How can an antibody grip a surface where charged and nonpolar groups lie side by side? Covering hydrocarbon is generally favorable, but taking water away from a carboxylate or a backbone carbonyl carries a cost. The target here, a nucleotidyltransferase domain-containing protein from Nitrospirales, posed this problem at a site formed by its N-terminal helix, a neighboring strand and a loop rich in glycine and alanine.

Target sequence: MSTVAEDVIAKVTDAIVKTSHPLKIILFGSAARGEAGASSDLDFLIISDCSFNASRSRRRELGNIHRSLSDIKIPIDVLLYSKQEFDEWKDSINHVIARANREGKVVYERS

Starting antibody Fv: VH: EVQLQQSGPELEKPGASVKISCKASGYNSILYADNWVKQSNGKSLEWIGNIRPDTGKTSYNQKFKGRATLTVDKSSSTAYMQLKSLTSEDSAVYYCARGFFIFGRLLYWGQGTTLTVSS VL: DIQMTQSPASLSASVGETVTITCRASKNIDKNLAWYQQKQGKSPQLLVYNANRLREGVPSRFSGSGSGTQFSLKINSLQPEDFGSYYCQHTLNLPFTFGGGTKLEIK

The predicted pose of the binder on its target:
Amino acid sequence: MSTVAEDVIAKVTDAIVKTSHPLKIILFGSAARGEAGASSDLDFLIISDCSFNASRSRRRELGNIHRSLSDIKIPIDVLLYSKQEFDEWKDSINHVIARANREGKVVYERS
Amino acid sequence: EVQLQQSGPELEKPGASVKISCKASGYNSILYADNWVKQSNGKSLEWIGNIRPDTGKTSYNQKFKGRATLTVDKSSSTAYMQLKSLTSEDSAVYYCARGFFIFGRLLYWGQGTTLTVSS
Amino acid sequence: DIQMTQSPASLSASVGETVTITCRASKNIDKNLAWYQQKQGKSPQLLVYNANRLREGVPSRFSGSGSGTQFSLKINSLQPEDFGSYYCQHTLNLPFTFGGGTKLEIK
Repeated sequence: MSTVAEDVIAKVTDAIVKTSHPLKIILFGSAARGEAGASSDLDFLIISDCSFNASRSRRRELGNIHRSLSDIKIPIDVLLYSKQEFDEWKDSINHVIARANREGKVVYERS
Repeated sequence: EVQLQQSGPELEKPGASVKISCKASGYNSILYADNWVKQSNGKSLEWIGNIRPDTGKTSYNQKFKGRATLTVDKSSSTAYMQLKSLTSEDSAVYYCARGFFIFGRLLYWGQGTTLTVSS
Repeated sequence: DIQMTQSPASLSASVGETVTITCRASKNIDKNLAWYQQKQGKSPQLLVYNANRLREGVPSRFSGSGSGTQFSLKINSLQPEDFGSYYCQHTLNLPFTFGGGTKLEIK
């Protein structure tokens, strides 16, 4: 049997792909170490193929993602960035993007 | 809830090829990978490689690269391992095993397929 | 490749005894270690992941410990169904390699 957290990681990843059609999803934090339990937050970094602007709102897209996860009981932390933002910060010392890039596991990447 | 059913025993001659199947049933996810493991002499376990059913992407243990080929038939939920240029050292039990591709642990195991290679 | 050295290779014990099996990694693997049980004639089954977390349904008499390069699987108060072979496996990166196994036999 898989753990409860692993089933949730699978469901969340599947939902984000269907809702947001991202370039990449990175799992990080305790979940990436395989240590996520019933009380652990799950941390996802989502990389979008488009920049965010007046016609494509980061806040609206995050709202759609959170709505698609409404039946998940484990706390889910979702960070949404453009590819340009990801490329800008992925090699930084103290940015969350860089930490996710160094320590995270890529669970989805568009081919 | 995932079950893996492998094809039956194989008897082959040196130099031949063999193709072992592994049919999955139950829950499916884009995160799963099907792994293949060799057990020699009823003891030693060696990881051969894995394949992601969703993408067809493969990874191989260098020891088996060029001799083992992993494929999937998504419509039948069946993974395959082909092993060519067989020698008596390929006589073993071969397992398919499924887990998330981001973790190395193997959650679900097939029953194993015995391969005997003899002249 | 990361080498996994498992000891002992075989072990005899009586029902009710406590046994410990050890596993050493050639490199720091943090807690990226799994333990498997294989009963005779059966496929391996996952017991422990992330060094110290029990798979759901595994009896609490099993416990894993360790970090870095040194790891242990402890089985308290052995039961008849615990006899068989045990394998460690690192889960850090490819290729995933296994220890040589420990055959646990009834005395």

Binding was never measured, and all the structures and effects described came from computational prediction. Residues are numbered sequentially along each chain; antibody residues are marked VH or VL, and the rest belong to the target. Each variant was compared with the parent sequence, meaning the best design up to that point, and its mutations were carried forward only if it did better.

In the starting model, VH Ile30 and VH Leu31 of CDR-H1 lay against the helix. CDR-H3 spread nonpolar side chains across helix and strand, while CDR-L2 met the loop around Gly34.

The first variant changed VH Ser29 to Gly and VH Leu31 to Trp, and was predicted to bind far worse. The serine had only grazed Ala10 and Asp14, whereas the leucine had nestled among Ile9, Ala10 and target Val107. No reliable complex emerged for the variant. An indole may have been too bulky between helix and strand, although glycine could also have loosened the loop.

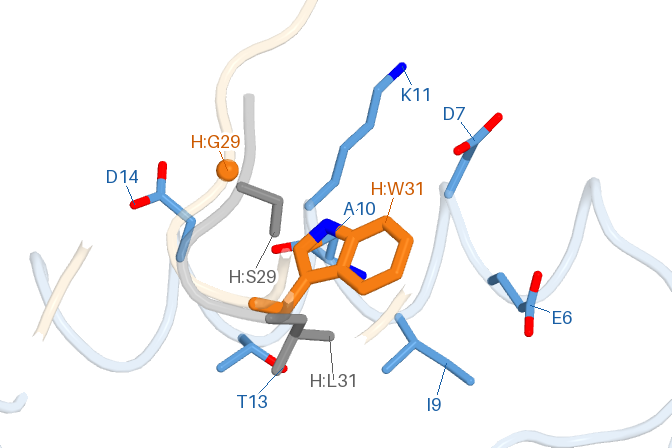
VH Ser29 to Gly and VH Leu31 to Trp near Ile9, Ala10 and Asp14, with old side chains gray, new ones orange and target residues blue. Throughout, dashed lines are the polar contacts of just the one model drawn; the description keeps to bonds found in a majority of the models.

Mutating VH Phe101 to Leu, in CDR-H3, was predicted to impair binding severely. The ring had rested on target Val107, and without it the antibody could not be placed with confidence. Since leucine is also nonpolar, the position probably needed the reach or flat face of an aromatic ring.

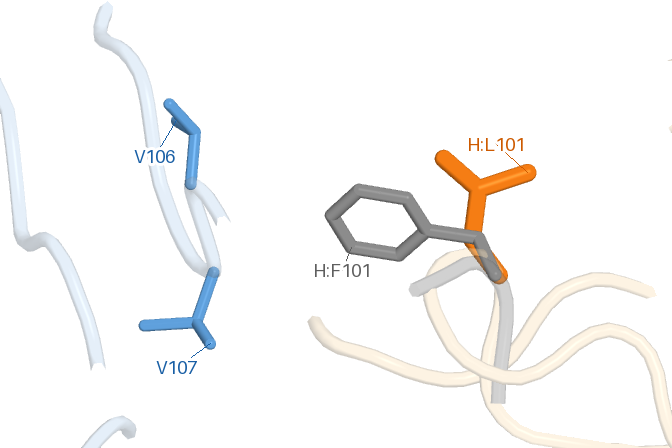
VH Phe101 to Leu beside target Val106 and Val107.

VH Phe101 to Trp, combined with VH Tyr108 to Arg, was predicted to improve binding, and both entered the parent sequence. The tryptophan only brushed target Val106 and Val107, but the arginine formed a salt bridge with Asp7 where tyrosine had found no steady partner. Elsewhere, VH Tyr27 gained contact with Asp14 and VH Ile102 lost target Val107, among other shifts. Pairing a charge on the helix was a plausible source of the gain, though the two mutations were not separated.

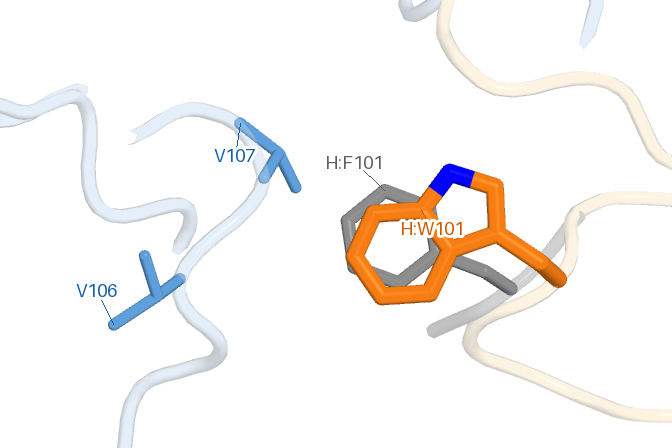
VH Phe101 to Trp beside target Val106 and Val107.

With VH Ser29 to Met and VL Tyr49 to Asp, the antibody was predicted to bind much worse. In the parent sequence, the serine now touched Ala10 and hydrogen-bonded to Asp14, while the framework tyrosine lay against Met1 and bonded to its backbone. The variant had no dependable binding geometry. Methionine cannot replace a hydroxyl donor, and aspartate added negative charge near an acidic site, so either could have hurt.

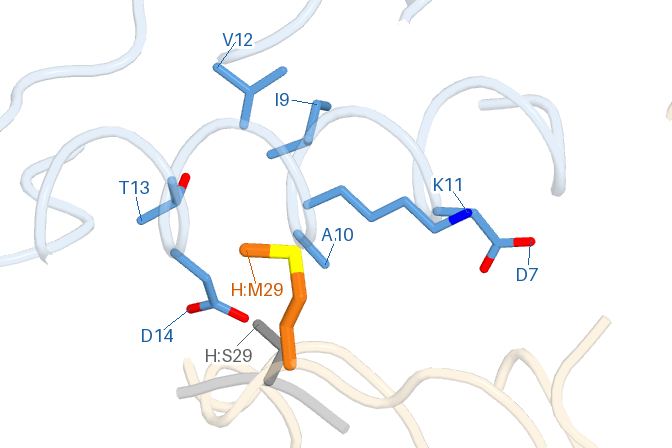
VH Ser29 to Met near Ala10 and Asp14, with the variant laid onto the pose of the parent sequence.

The single mutation VL Arg53 to Lys was predicted to improve binding and was kept. Arginine at this CDR-L2 position had both leaned on Glu35 and formed a salt bridge with it. Lysine retained only the packing, so the contacts did not explain the gain.

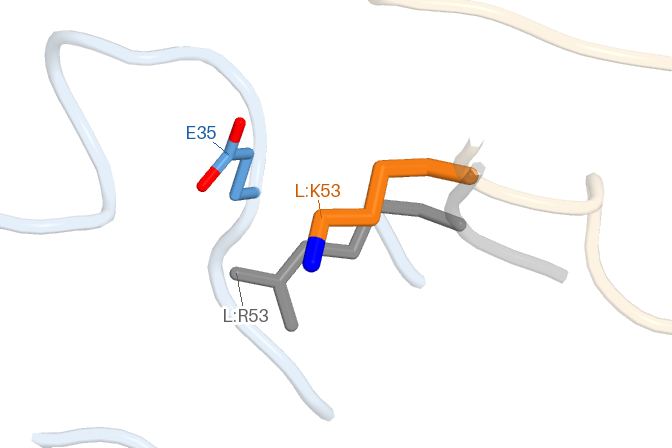
VL Arg53 to Lys next to Glu35.

A variant carrying VH Asn28 to Lys and VH Arg105 to Tyr was predicted to bind far worse. The asparagine had hardly reached Asp14, but the arginine had paired with Glu6 and hydrogen-bonded to the backbone of Gly34. The new complex was too uncertain to interpret. Exchanging a flexible polar chain for a rigid ring seemed the likelier cause, though it was not tested alone.

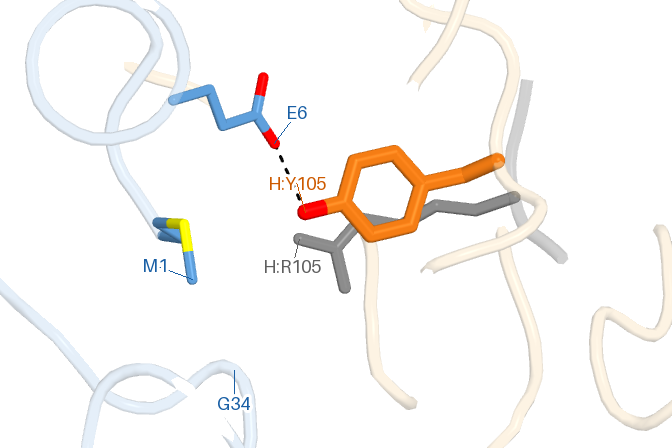
VH Arg105 to Tyr with Met1, Glu6 and Gly34.

Changing VH Phe100 to Leu gave a design predicted to bind better, which became the parent sequence. Phenylalanine had covered Glu6, Ile9 and Ala10; leucine kept Glu6 and Ile9. VH Leu31 regained Ala10, VH Tyr32 gained a hydrogen bond to Asp7 and VH Phe103 met Glu6, while some contacts, including those from CDR-H3 to Ala32 and the Gly34 backbone, lapsed. The smaller side chain may have let its neighbors settle against the helix.

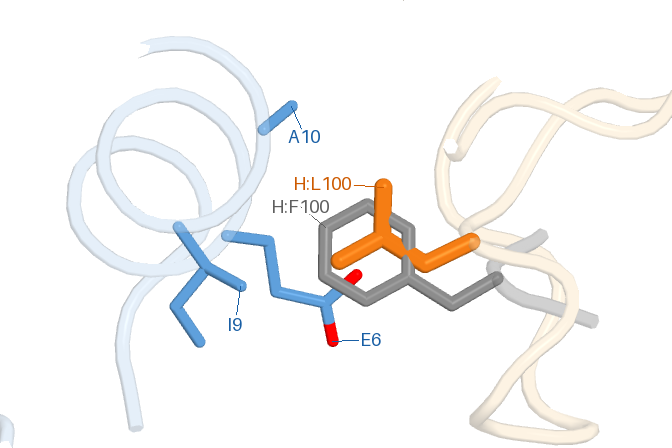
VH Phe100 to Leu against Glu6, Ile9 and Ala10.

Together, VH Leu100 to Gly and VH Arg108 to Tyr were predicted to impair binding greatly. Glycine left no side chain to cover Glu6 and Ile9, and the return to tyrosine removed the charge facing Asp7. No trustworthy pose remained, perhaps because both kinds of hold on the helix went at once.

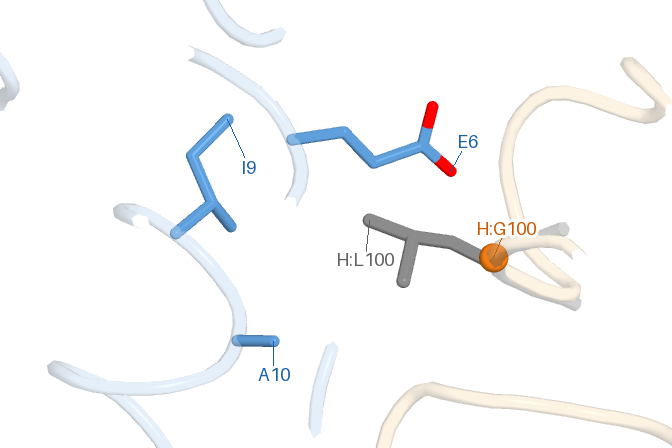
VH Leu100 to Gly facing Glu6, Ile9 and Ala10.

The variant with VH Leu100 to Ile was predicted to bind worse. Isoleucine touched Glu6 and Ile9 just as leucine had, yet VH Trp101 and VH Ile102, which by then both rested on target Val107, lost that contact. Branching closer to the backbone may have shifted the adjoining stretch of CDR-H3. Side chains of equal size were thus not interchangeable here.

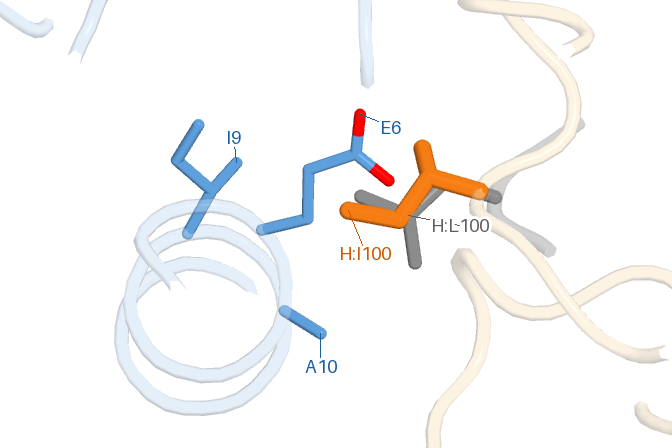
VH Leu100 to Ile against Glu6, Ile9 and Ala10.

In CDR-H1, VH Ile30 to Met with VH Tyr32 to Trp was predicted to impair binding. The isoleucine had sat against Thr13 and target Tyr108, its backbone hydrogen-bonded to Asp14; methionine merely skimmed Asp14. Tryptophan spread over Glu6, Asp7 and Ala10 but lacked the tyrosine's hydrogen bond to Asp7, and VH Leu31 lost Ile9. The broader ring apparently did not make up for these losses.

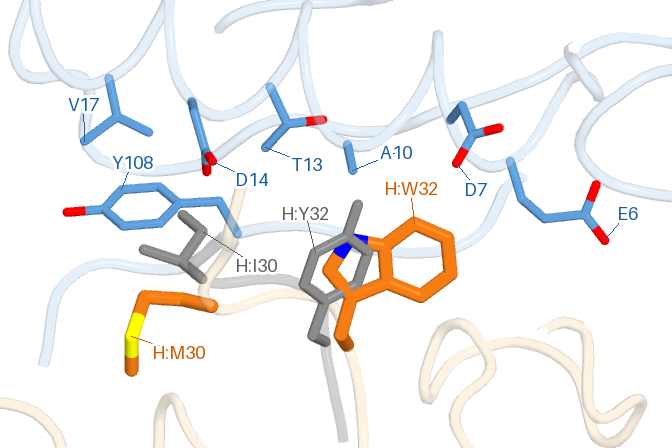
VH Ile30 to Met and VH Tyr32 to Trp with target Asp7, Ala10, Thr13, Asp14 and Tyr108.

Pairing VH Asn28 to Thr with VH Arg105 to Gln left predicted binding about the same, so the parent sequence stood. Threonine, like asparagine, scarcely met Asp14. Glutamine replaced the salt bridge to Glu6 with a hydrogen bond, and VH Tyr32 lost its bond to Asp7. This suggested that a neutral donor could serve Glu6 about as well as a positive charge.

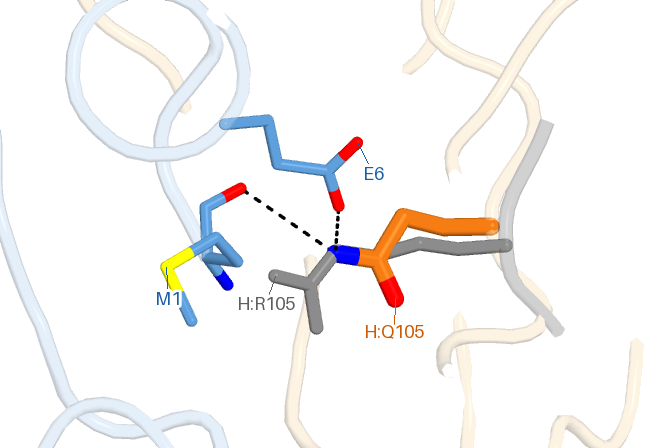
VH Arg105 to Gln near Met1 and Glu6.

On its own, VH Leu31 to Gln was predicted to impair binding sharply. Glutamine kept Ala10 and Thr13 but gave up Ile9 and target Val107. Its neighbor VH Ile30 lost Thr13, Asp14 and target Tyr108, and new bonds from VL Tyr49 to the target backbone did not compensate. A polar amide was probably a poor match for the hydrocarbon between helix and strand.

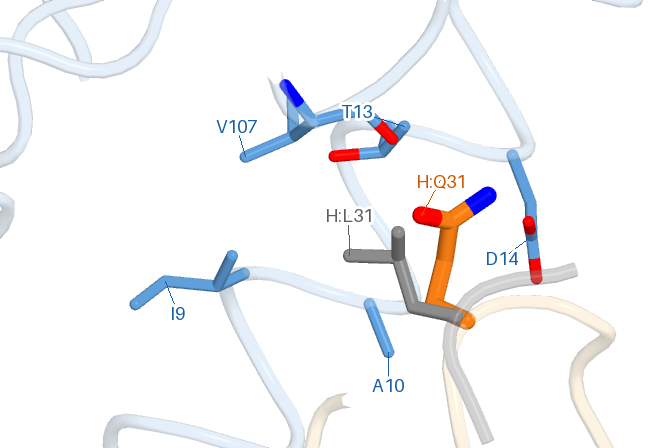
VH Leu31 to Gln among target Ile9, Ala10, Thr13 and Val107.

After VL Glu56 to Thr, the antibody was predicted to bind about equally well, and the mutation was not kept. Glutamate had lain against Ser2, which threonine touched only faintly. That contact near the target's N terminus seemed to contribute little.

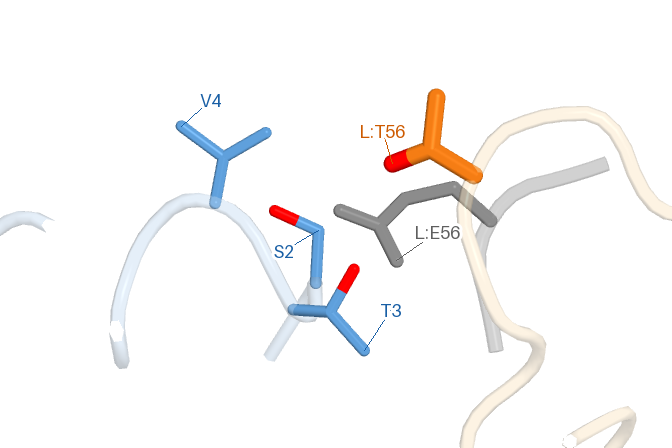
VL Glu56 to Thr near Ser2, Thr3 and Val4.

Combining VH Trp101 to Val with VH Arg108 to Tyr produced a variant predicted to bind much worse. Valine made no lasting contact where tryptophan had reached target Val107. Tyrosine offered Asp7 a hydrogen bond in place of the salt bridge, and VH Ile30 lost Thr13. The blame could not be divided, but the result agreed with the earlier hint that VH position 101 needed a ring.

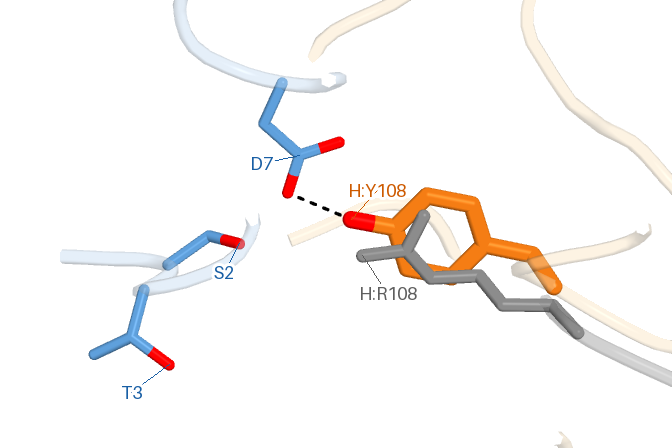
VH Arg108 to Tyr with Ser2, Thr3 and Asp7.

VH Tyr27 to Trp and VH Trp101 to Asp were jointly predicted to impair binding severely. The tyrosine had lain along Lys11 and Asp14, hydrogen-bonding to the latter, and VH Trp101 had covered target Val107. The variant could not be positioned reliably. A carboxylate facing valine was a likely liability, though the larger ring in CDR-H1 may have added to it.

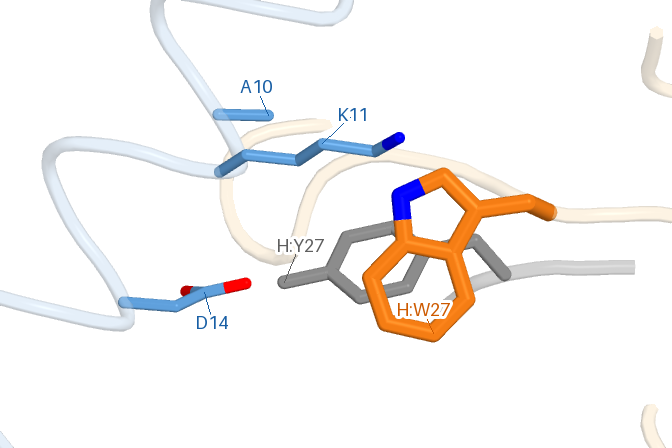
VH Tyr27 to Trp near Ala10, Lys11 and Asp14, with the variant superimposed on the pose of the parent sequence.

With VL Asn50 to Asp and VL Arg55 to His, both in CDR-L2, the design was predicted to bind far worse. Asparagine had hydrogen-bonded to the Gly34 backbone, whereas aspartate only grazed Arg33 and Gly34. Histidine exchanged the arginine's bond to Thr3 for one to the Met1 backbone. Aspartate lacks the amide's donor group, and both mutations made the loop more negative, which may have suited this acidic surface poorly.

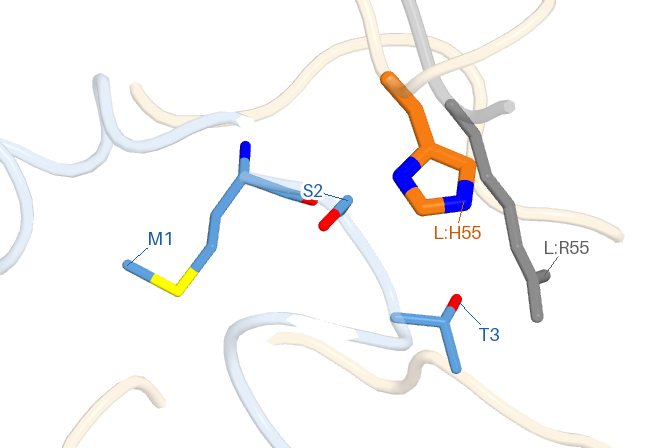
VL Arg55 to His beside Met1, Ser2 and Thr3.

Introducing VH Tyr27 to Asp with VH Leu107 to Tyr was predicted to improve binding, and both joined the parent sequence. Aspartate gave up the contacts with Lys11 and Asp14. Where leucine had touched only Glu6, however, the new tyrosine spanned Val4, Glu6 and Asp7 and hydrogen-bonded to Asp7. VL Tyr49 also gained Ala36, while VH Tyr32 lost its bond to Asp7 and VH Phe103 left Glu6. A ring tipped with a hydroxyl plausibly suited this mixed patch, although its effect was not isolated.

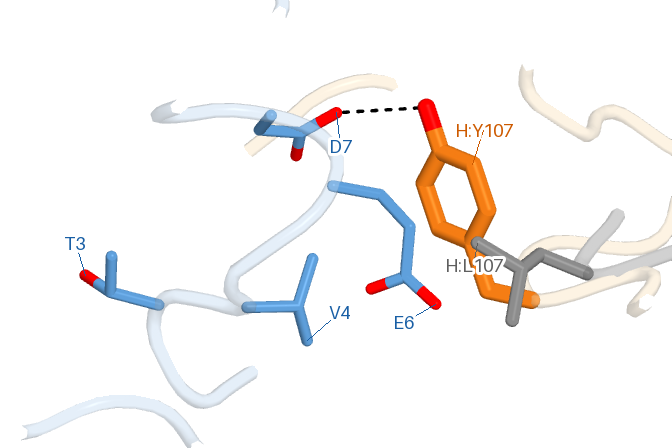
VH Leu107 to Tyr with Thr3, Val4, Glu6 and Asp7.

The variant bearing VH Ile30 to Glu and VH Arg108 to Asn was predicted to bind much worse. Isoleucine had contacted Thr13 and target Tyr108, and arginine had paired with Asp7; their replacements yielded no credible complex. Glutamate may have been repelled by Asp14, while the short, neutral asparagine could not preserve the salt bridge.

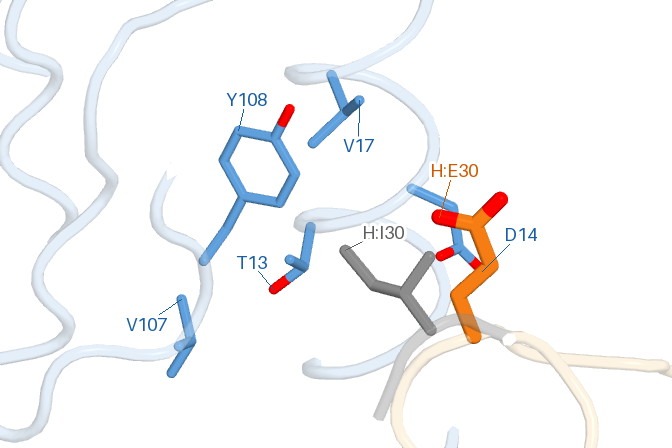
VH Ile30 to Glu near target Thr13, Asp14 and Tyr108, with the variant overlaid on the pose of the parent sequence.

The best design overall carried VH Tyr27 to Asp, VH Phe100 to Leu, VH Phe101 to Trp, VH Leu107 to Tyr, VH Tyr108 to Arg and VL Arg53 to Lys. It was predicted to bind far better than the starting antibody, and its interface was modelled with confidence.

Final sequence: VH: EVQLQQSGPELEKPGASVKISCKASGDNSILYADNWVKQSNGKSLEWIGNIRPDTGKTSYNQKFKGRATLTVDKSSSTAYMQLKSLTSEDSAVYYCARGLWIFGRLYRWGQGTTLTVSS VL: DIQMTQSPASLSASVGETVTITCRASKNIDKNLAWYQQKQGKSPQLLVYNANKLREGVPSRFSGSGSGTQFSLKINSLQPEDFGSYYCQHTLNLPFTFGGGTKLEIK

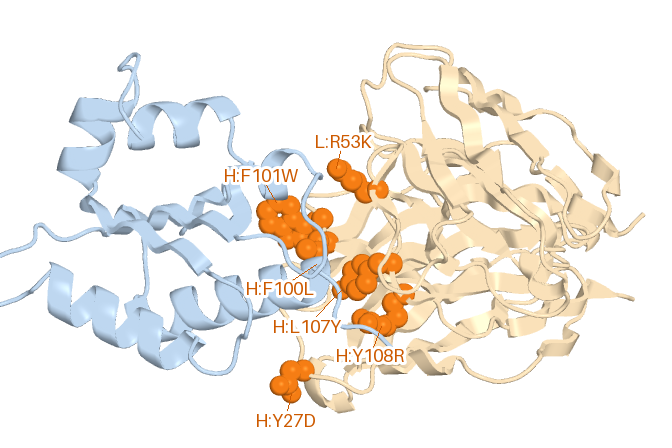
The whole final complex, with the target pale blue, the antibody pale orange and side chains that differ from the start as orange spheres.

The predictions favored a closely fitted nonpolar center over target Ile9, Ala10, Thr13 and Val107. It was built from VH Ile30, VH Leu31, leucine in preference to phenylalanine or isoleucine at VH 100, and an aromatic ring at VH 101. Around that center, the favored designs gave the helix's carboxylates partners: VH Arg108 and VH Tyr107 for Asp7, arginine or glutamine at VH 105 for Glu6, and VH Ser29 for Asp14. VL Asn50 and VL Lys53 met the loop at Gly34 and Glu35.

The clearest things to avoid, each shown by a single mutation, were a polar amide at VH 31, loss of the ring at VH 101 and branching near the backbone at VH 100. Paired mutations argued more tentatively against extra bulk at VH 31, against giving up VH Arg108, and against acidic side chains at VH 30, VH 101, VL 49 or VL 50.